Client: The target is methylated-DNA--[protein]-cysteine S-methyltransferase from Nitrososphaerota: MKYLYLIFYHMKRQLKASDVYDILVRIPEGKVTTYGDIAKALGHPRASRAVGRILNSNPNPIIVPCHRVVMSNGSIGGYAFGKARKKGLLKKEGLRFMGDNMLHDFAGCRANLVKLS

The starting nanobody, numbered sequentially along its chain, is: QVQLQESGGGLVQPGGSLRLSCAASGFTFSSYNMYWVRQAPEKGLEWVSTIKYDGSQTYYKESVKGRFTVSRDNAKNTLYLQMNSLKPEDAAQYYCATFVKNPGGTWTAYRGQGTQVTVSS

Structure prediction before any mutation:
């Protein structure tokens, strides 16, 4: 418990919101990423929850394409302006869905953050 | 109050050059990373370039590498984008953007009004 608290606390202090935004602005239209992929790309592979908190605490989707961040299972997950708007934005960008809020061809639309880093 | 004002857009021939400027005020410019993004008609915002707060690192969209150069002058609170070898696909409204930390610890995204780049046929 003490070591888990120290790891979580340390990850929060090292992971900067500006670094998350740097990656996000680079995600292209028609592609998505995950909270875990962002965390891994920033050198914090276990910090996906901290990435989620950063995105939830600053919901400005006009410039930051937060709608392009989805769950690792291909579900679109939550969005500051609701799942329906998130799905609509992704559809406009050419993404397709199978069933409720599950991306069709998730592997094919997943951005390669190594190239963007 | 945060303000970003782009300028320097215009009409150029394919292969031509333009230099965009972004005048910033209302925040400590030298503390924040800056971004160039663009939007063509009926398309979403597309990232073009990033420059770190101190100018130490720059990043580019693959299709503009070698043609575009981002820079900043922290003494003048100004961001620049030098665009060379312009192509028709570069035609867009160009915006500078940033994320500024609010007093309460949250962040707000800002962008300016944009400046139009048109590559003639």
């Amino acid at each position: 418990m003490k070591y888990l608290y120290l790891i979580f606390y340390h990850m929060k202090r090292q992971l900067k919101a500006s670094d998350v935004y740097d990656i996000l602005v680079r995600i292209p239209e028609g592609k998505v990423t995950t909270y875990g992929d962002i965390a891994k790309a920033l050198g914090h592979p276990r910090a996906s929850r901290a990435v989620g908190r950063i995105l939830n605490s600053n919901p400005n989707p006009i410039i930051v394409p937060c709608h392009r961040v989805v769950m690792s299972n291909g579900s679109i997950g939550g969005y500051a302006f609701g799942k329906a708007r998130k799905k609509g934005l992704l559809k406009k960008e050419g993404l397709r869905f199978m069933g409720d809020n599950m991306l069709h061809d998730f592997a094919g639309c997943r951005a390669n953050l190594v190239k963007l880093s | 109050q945060v303000q970003l004002q782009e300028s320097g857009g215009g009409l150029v021939q394919p292969g031509g050059s333009l230099r965009l400027s972004c005048a910033a005020s209302g925040f400590t410019f030298s503390s924040y990373n800056m971004y160039w993004v663009r939007q063509a008609p009926e398309k979403g915002l597309e990232w073009v370039s990033t420059i770190k707060y101190d100018g130490s690192q720059t990043y580019y969209k693959e299709s503009v590498k070698g043609r575009f150069t981002v820079s900043r002058d922290n003494a003048k609170n100004t961001l620049y984008l030098q665009m060379n070898s312009l192509k028709p696909e570069d035609a867009a409204q160009y915006y500078c953007a940033t994320f500024v930390k609010n007093p309460g610890g949250t962040w707000t995204a800002y962008r300016g009004q944009g400046t139009q780049v048109t590559v003639s046929s």

Consultant: All structures and binding outcomes here are computed predictions, not experimental measurements.

Client: What does T50R/W107R/T108K do to the nanobody?

Consultant: It is far less likely to bind than the start, by the model. In CDR3, W107 originally rests against target A17 and Y21, while binder T50 and T108 only graze the surface. Trading that ring for a charge may hurt, but the variant has no reliable pose to inspect.

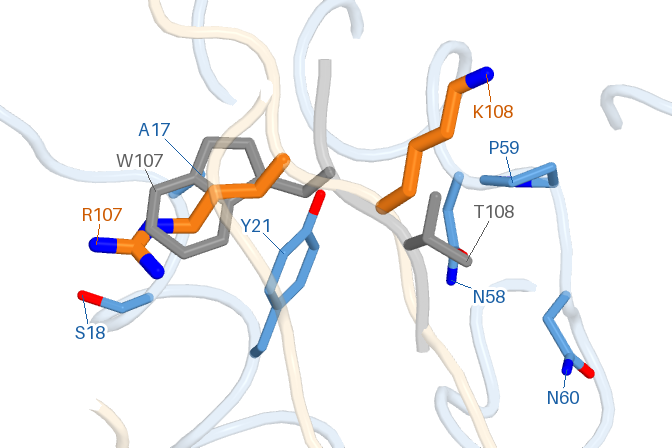
W107R/T108K near target A17, Y21 and N60, with old side chains gray, new ones orange and target residues blue. Each close-up shows one of several predicted models, with close polar atoms joined by dashes; some don't hold up in repeat predictions, and the text doesn't count them.

Client: And T50R/T106V?

Consultant: Far inferior by the score, with no dependable placement. T50 in CDR2 lies near target D22 and V25, where arginine may be too bulky, although T106V, near target S57, could contribute.

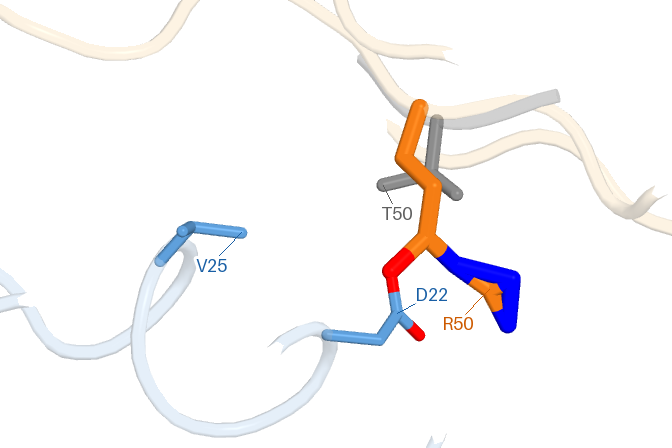
T50R beside target D22 and V25.

Client: How about N33Q/F99A?

Consultant: The model finds binding much less likely and settles on no pose. N33 in CDR1 normally hydrogen-bonds to target D22, and F99 in CDR3 covers target Y21, V25, I63 and V64. Alanine probably cannot fill that hydrophobic patch.

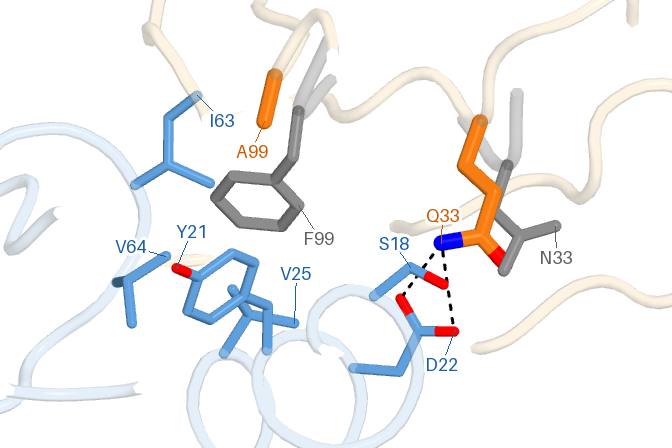
N33Q/F99A with target Y21, D22, V25, I63 and V64.

Client: What about F99A/A109R?

Consultant: It is also far inferior by the score. Besides removing the ring, it puts a long, charged side chain where CDR3's A109 meets target N60 and I63. Without a trustworthy pose, either substitution could be responsible.

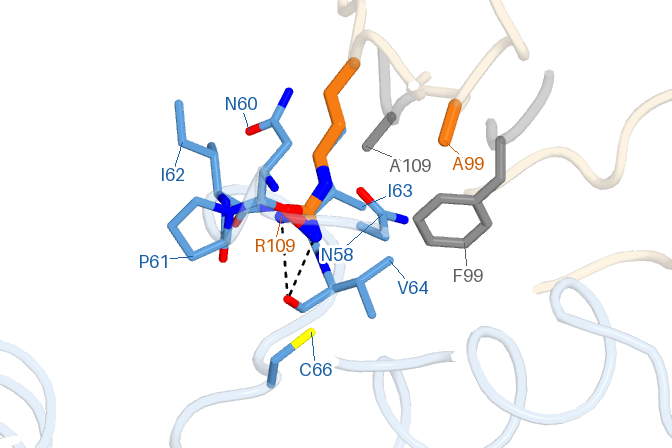
F99A/A109R with target N60, I63 and V64.

Client: And T50M/A109M?

Consultant: Binding is much less likely, by the model, and the placement is uncertain. Every enlargement of binder position 50 has accompanied a large loss, suggesting crowding near target D22 and V25, though none isolates it.

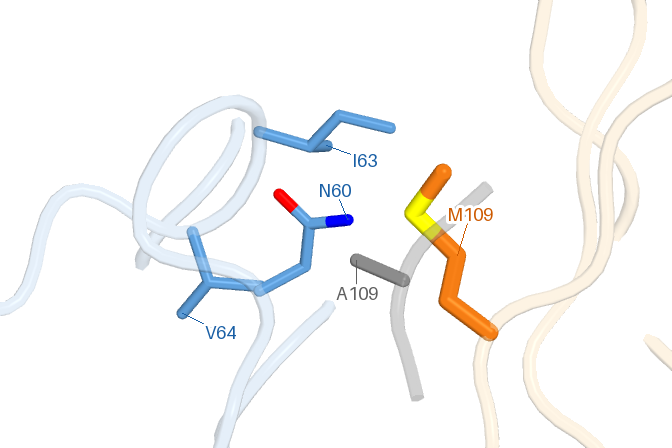
A109M beside target N60, I63 and V64.

Client: What happens with T108Y/A109N?

Consultant: It is superior by the score and becomes the current lead. Binder Y108 lies against target P59 and N60, where threonine made little contact. Binder N109 keeps alanine's packing and backbone hydrogen bond, adding hydrogen bonds to target N58 and the backbone of I62, I63 and V64. An amide both donates and accepts such bonds, which plausibly suits this loop, but either substitution may supply the gain.

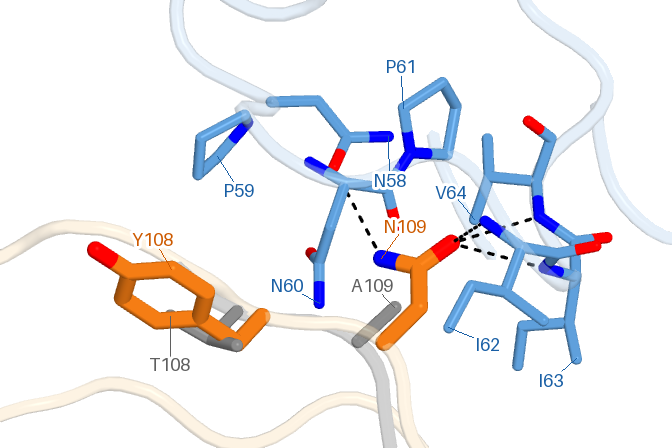
T108Y/A109N along target N58 through V64.

Client: How does T50S/Y108S compare?

Consultant: It is more likely to bind, by the model, so the current lead now carries S50, S108 and N109. Neither serine touches the target steadily. Binder K52 regains a salt bridge to target D19, while binder W107 loses contact with target S18, and binder N109 its backbone bond to target N60. These contacts do not clearly explain the improvement.

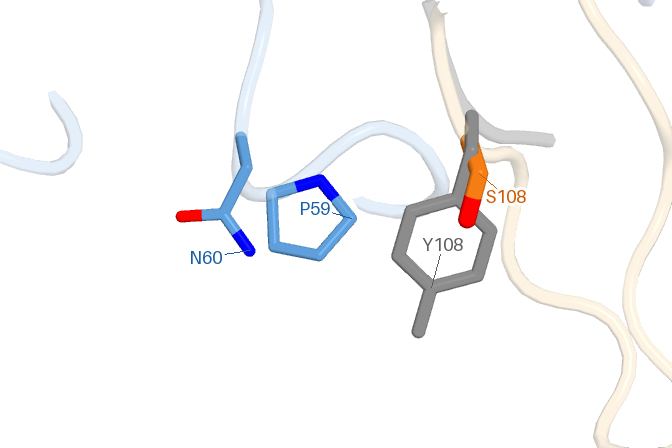
Y108S beside target P59 and N60.

Client: And Y59W/G105T?

Consultant: By the score, it is far inferior to the current lead, and no reliable pose emerges. Y59 in CDR2 lies against target R26 and S117, where tryptophan may not fit. G105 only brushes target S57, but its flexibility may matter to CDR3.

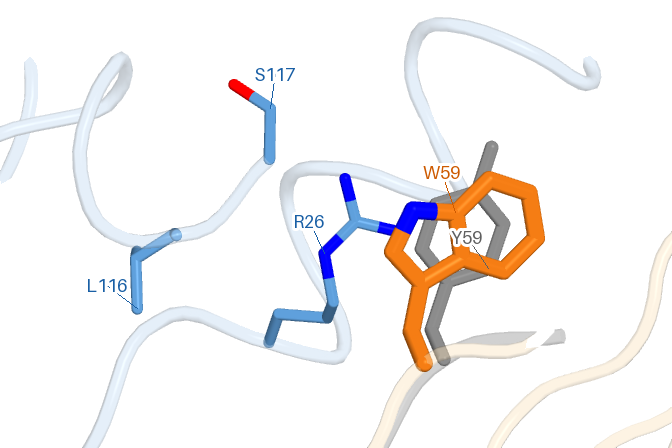
Y59W with target R26, L116 and S117.

Client: What of F99Y/G105H/N109S?

Consultant: The model rates it far less likely to bind. Binder Y99 adds hydrogen bonds to target D22 and the S18 backbone but leaves V64. Binder S109 bonds to the backbone of target N60 instead of I62 and I63, and binder H105 stays peripheral. The new polar contacts apparently do not repay what is disturbed.

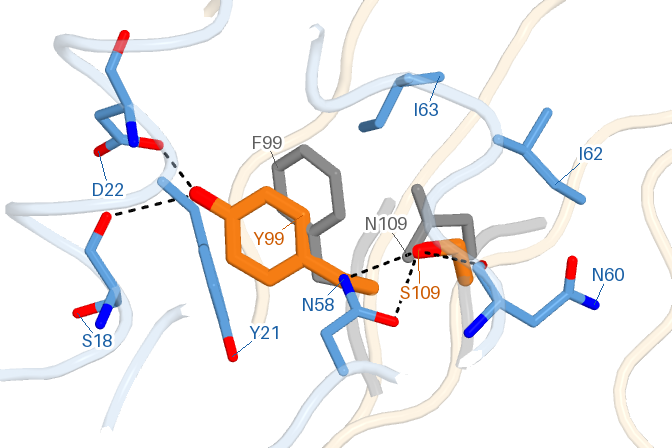
F99Y/N109S with target S18, D22, N58 and N60.

Client: And Y59W/G105V?

Consultant: Far inferior by the score, without a credible pose. Tryptophan again replaces the tyrosine facing target R26, but a branched residue again replaces the binder's glycine, so the two explanations remain entangled.

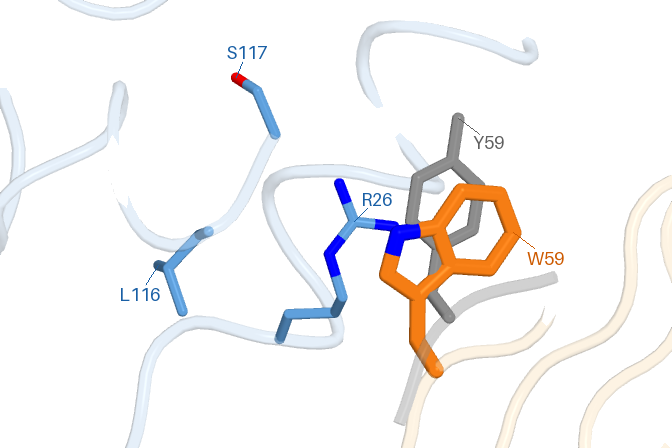
Y59W near target R26, L116 and S117.

Client: How does Y35D/T98F fare?

Consultant: Binding becomes far less likely, by the model, which cannot place it confidently. Y35 in CDR1 hydrogen-bonds to target D22 and contacts V25; aspartate would be shorter and could repel D22. Binder T98 hardly reaches target I63, leaving its role unclear.

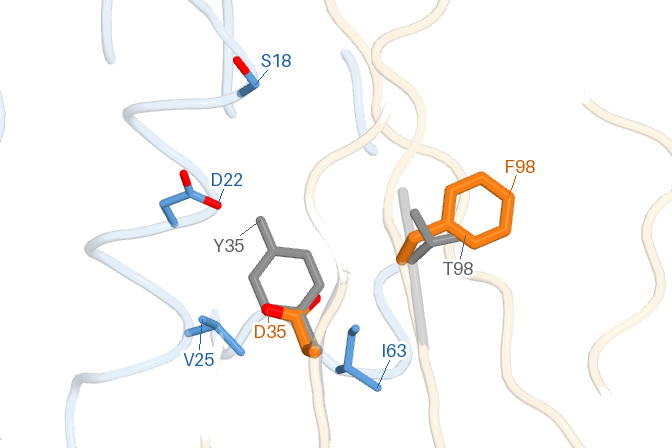
Y35D/T98F laid onto the current lead's pose, with target D22, V25 and I63.

Client: And W107T/N109S?

Consultant: It is about level by the score, so the current lead stays. Binder T107 touches target P59 instead of A17 and Y21, while binder S109 hydrogen-bonds to target N60 instead of N58, I62 and I63. Binder F99 also reaches target P59. These new loop contacts may offset the lost tryptophan.

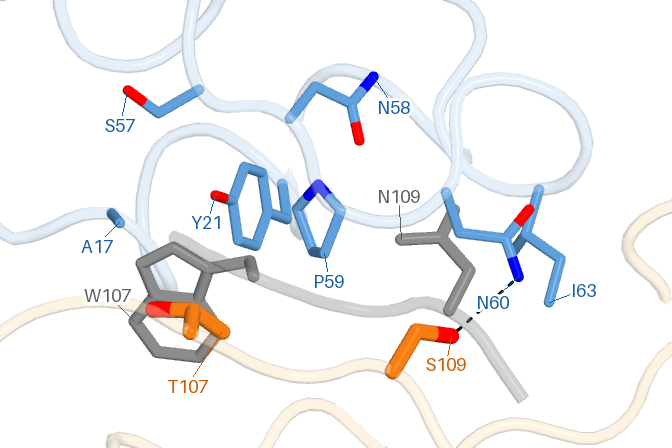
W107T/N109S with target A17, Y21, P59 and N60.

Client: What about N33G/T106R?

Consultant: The model makes it much less likely to bind, with no settled pose. Glycine removes the side chain that bonds to target D22, and arginine adds bulk and charge near target S57 and P59. Either could be costly.

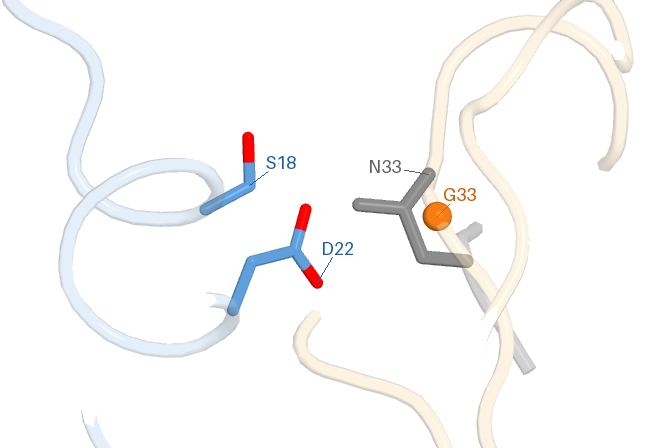
N33G beside target S18 and D22.

Client: And Y35H/T106H?

Consultant: That pair is far inferior by the score and lacks a dependable pose. Histidine may be too short to reproduce tyrosine's contacts with target D22 and V25, although T106H may share the blame.

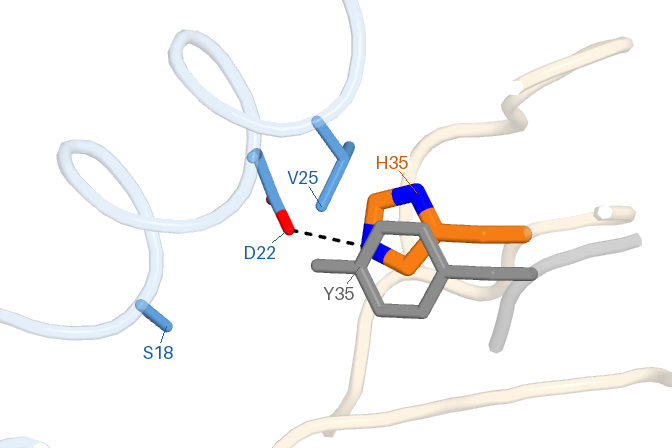
Y35H with target S18, D22 and V25.

Client: What does K52R/Q57M/N109M do?

Consultant: It is far more likely to bind, by the model, and becomes the current lead. The pose shifts. In CDR2, M57 lies against target K2, Y5 and L6, where glutamine had no steady contact. Binder R52 rests on target Y9 in place of lysine's salt bridges to D19 and D22, and binder Y53 hydrogen-bonds to that same tyrosine.

Binder M109 trades asparagine's hydrogen bonds for packing against target N60 and I63. Framework V37 gains contact with target I63 as binder A97 and F99 lose it. Broader nonpolar contact plausibly explains the gain, though no substitution is isolated. Methionine's fit at 109 also points suspicion at T50M in the earlier pair.

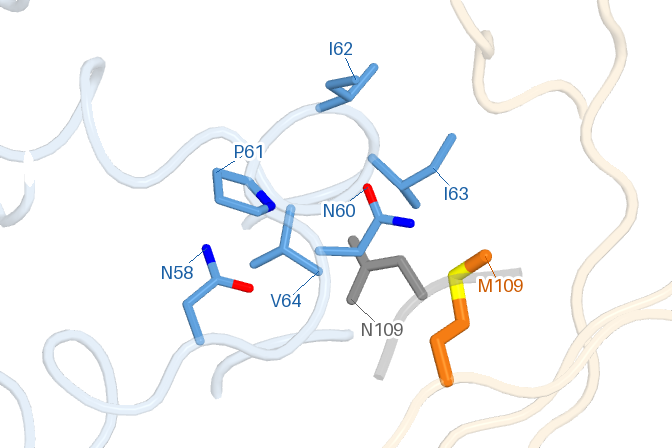
N109M with target N58, N60, I62 and I63.

Client: And Y35H/F99M/W107L?

Consultant: Against the current lead, it is far inferior by the score, with no reliable placement. It replaces the tyrosine bonding to target D22 and both rings touching target Y21. The smaller or more flexible replacements probably cover this helix poorly.

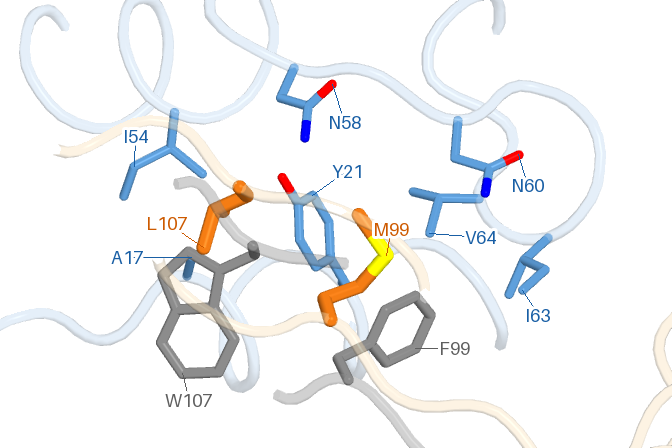
F99M/W107L with target A17, Y21 and V64.

Client: How about N33R/Y59D/F99M?

Consultant: Much less likely to bind, by the model, and its pose is unresolved. Binder N33 now only skims target S18 and D22, but arginine could crowd them. The other substitutions remove rings lying against target R26 and Y21, which may cost packing.

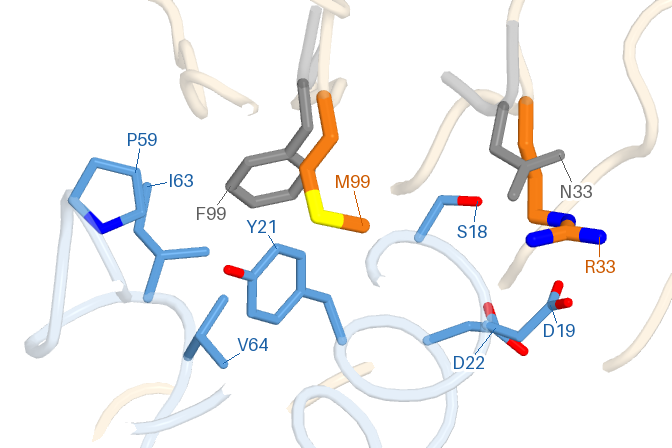
N33R/F99M with target S18, Y21, D22 and V64.

Client: And M57Q/S108T/M109E?

Consultant: The score marks it far inferior, and no convincing pose appears. Binder position 108 is marginal, so the likelier cause is putting polar side chains where the methionines meet target Y5, L6 and I63.

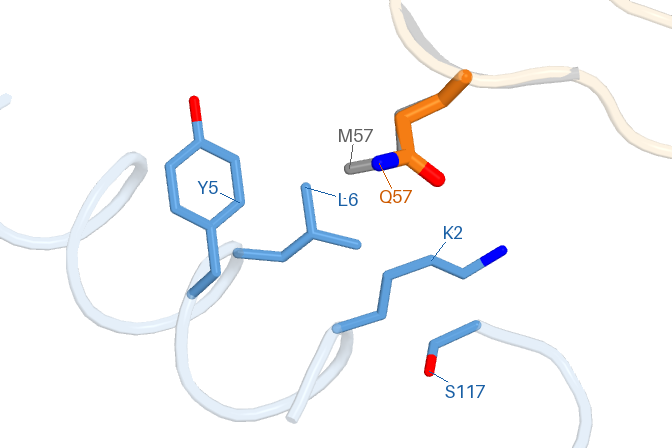
M57Q laid onto the current lead's pose, with target K2, Y5 and L6.

Client: What about N33V/M57D/W107N?

Consultant: Binding is far less likely, by the model. Binder D57 loses hold of target K2, Y5 and L6; binder N107 keeps target Y21 but trades A17 and S18 for P59; binder V33 hardly touches. Binder R52 and Y53 leave target Y9, with R52 forming salt bridges to target D19 and D22. Those apparently cannot replace the lost packing.

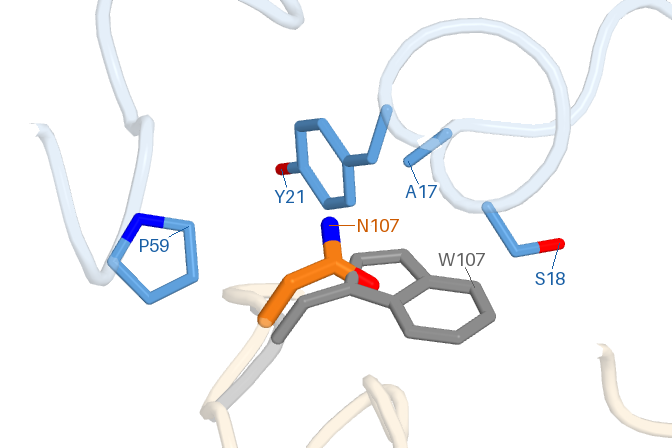
W107N with target A17, S18, Y21 and P59.

Client: Which design is best overall?

Consultant: The current lead, carrying T50S/K52R/Q57M/T108S/A109M. It has a confidently predicted interface and is far more likely to bind than the start, by the model: QVQLQESGGGLVQPGGSLRLSCAASGFTFSSYNMYWVRQAPEKGLEWVSSIRYDGSMTYYKESVKGRFTVSRDNAKNTLYLQMNSLKPEDAAQYYCATFVKNPGGTWSMYRGQGTQVTVSS

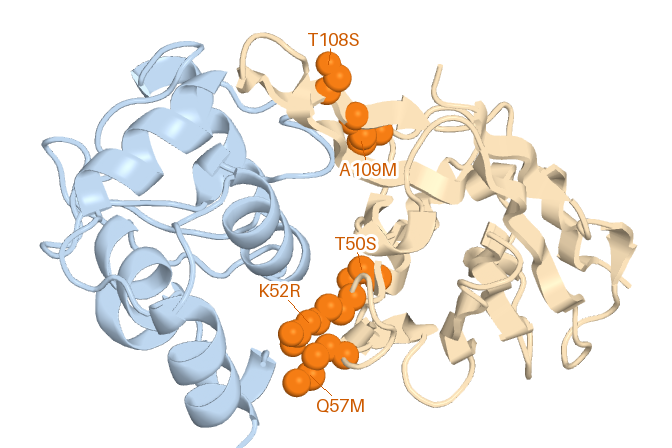
The whole final complex, target pale blue and binder pale orange, with side chains that differ from the start as orange spheres.

Client: What does this target want from a binder?

Consultant: The predictions favor broad aromatic and nonpolar contact. Along the target helix spanning A17 to R26, that means binder Y35 hydrogen-bonding to target D22, binder F99 and W107 against target Y21, and binder W47 and Y59 against target R26. Binder V37, L45 and M109 cover target I63 in the loop, where asparagine at 109 also suits the earlier pose. On the target's N-terminal helix, they favor binder M57 against K2, Y5 and L6, with binder R52 and Y53 at target Y9.

They favor keeping binder positions 50 and 108 small and 105 as glycine. They disfavor variants that replace binder Y35, Y59 or F99, or put charge at 57, 107 or 109, while W107 is dispensable in one pairing. Since every variant combines substitutions, these preferences for individual positions remain inferences.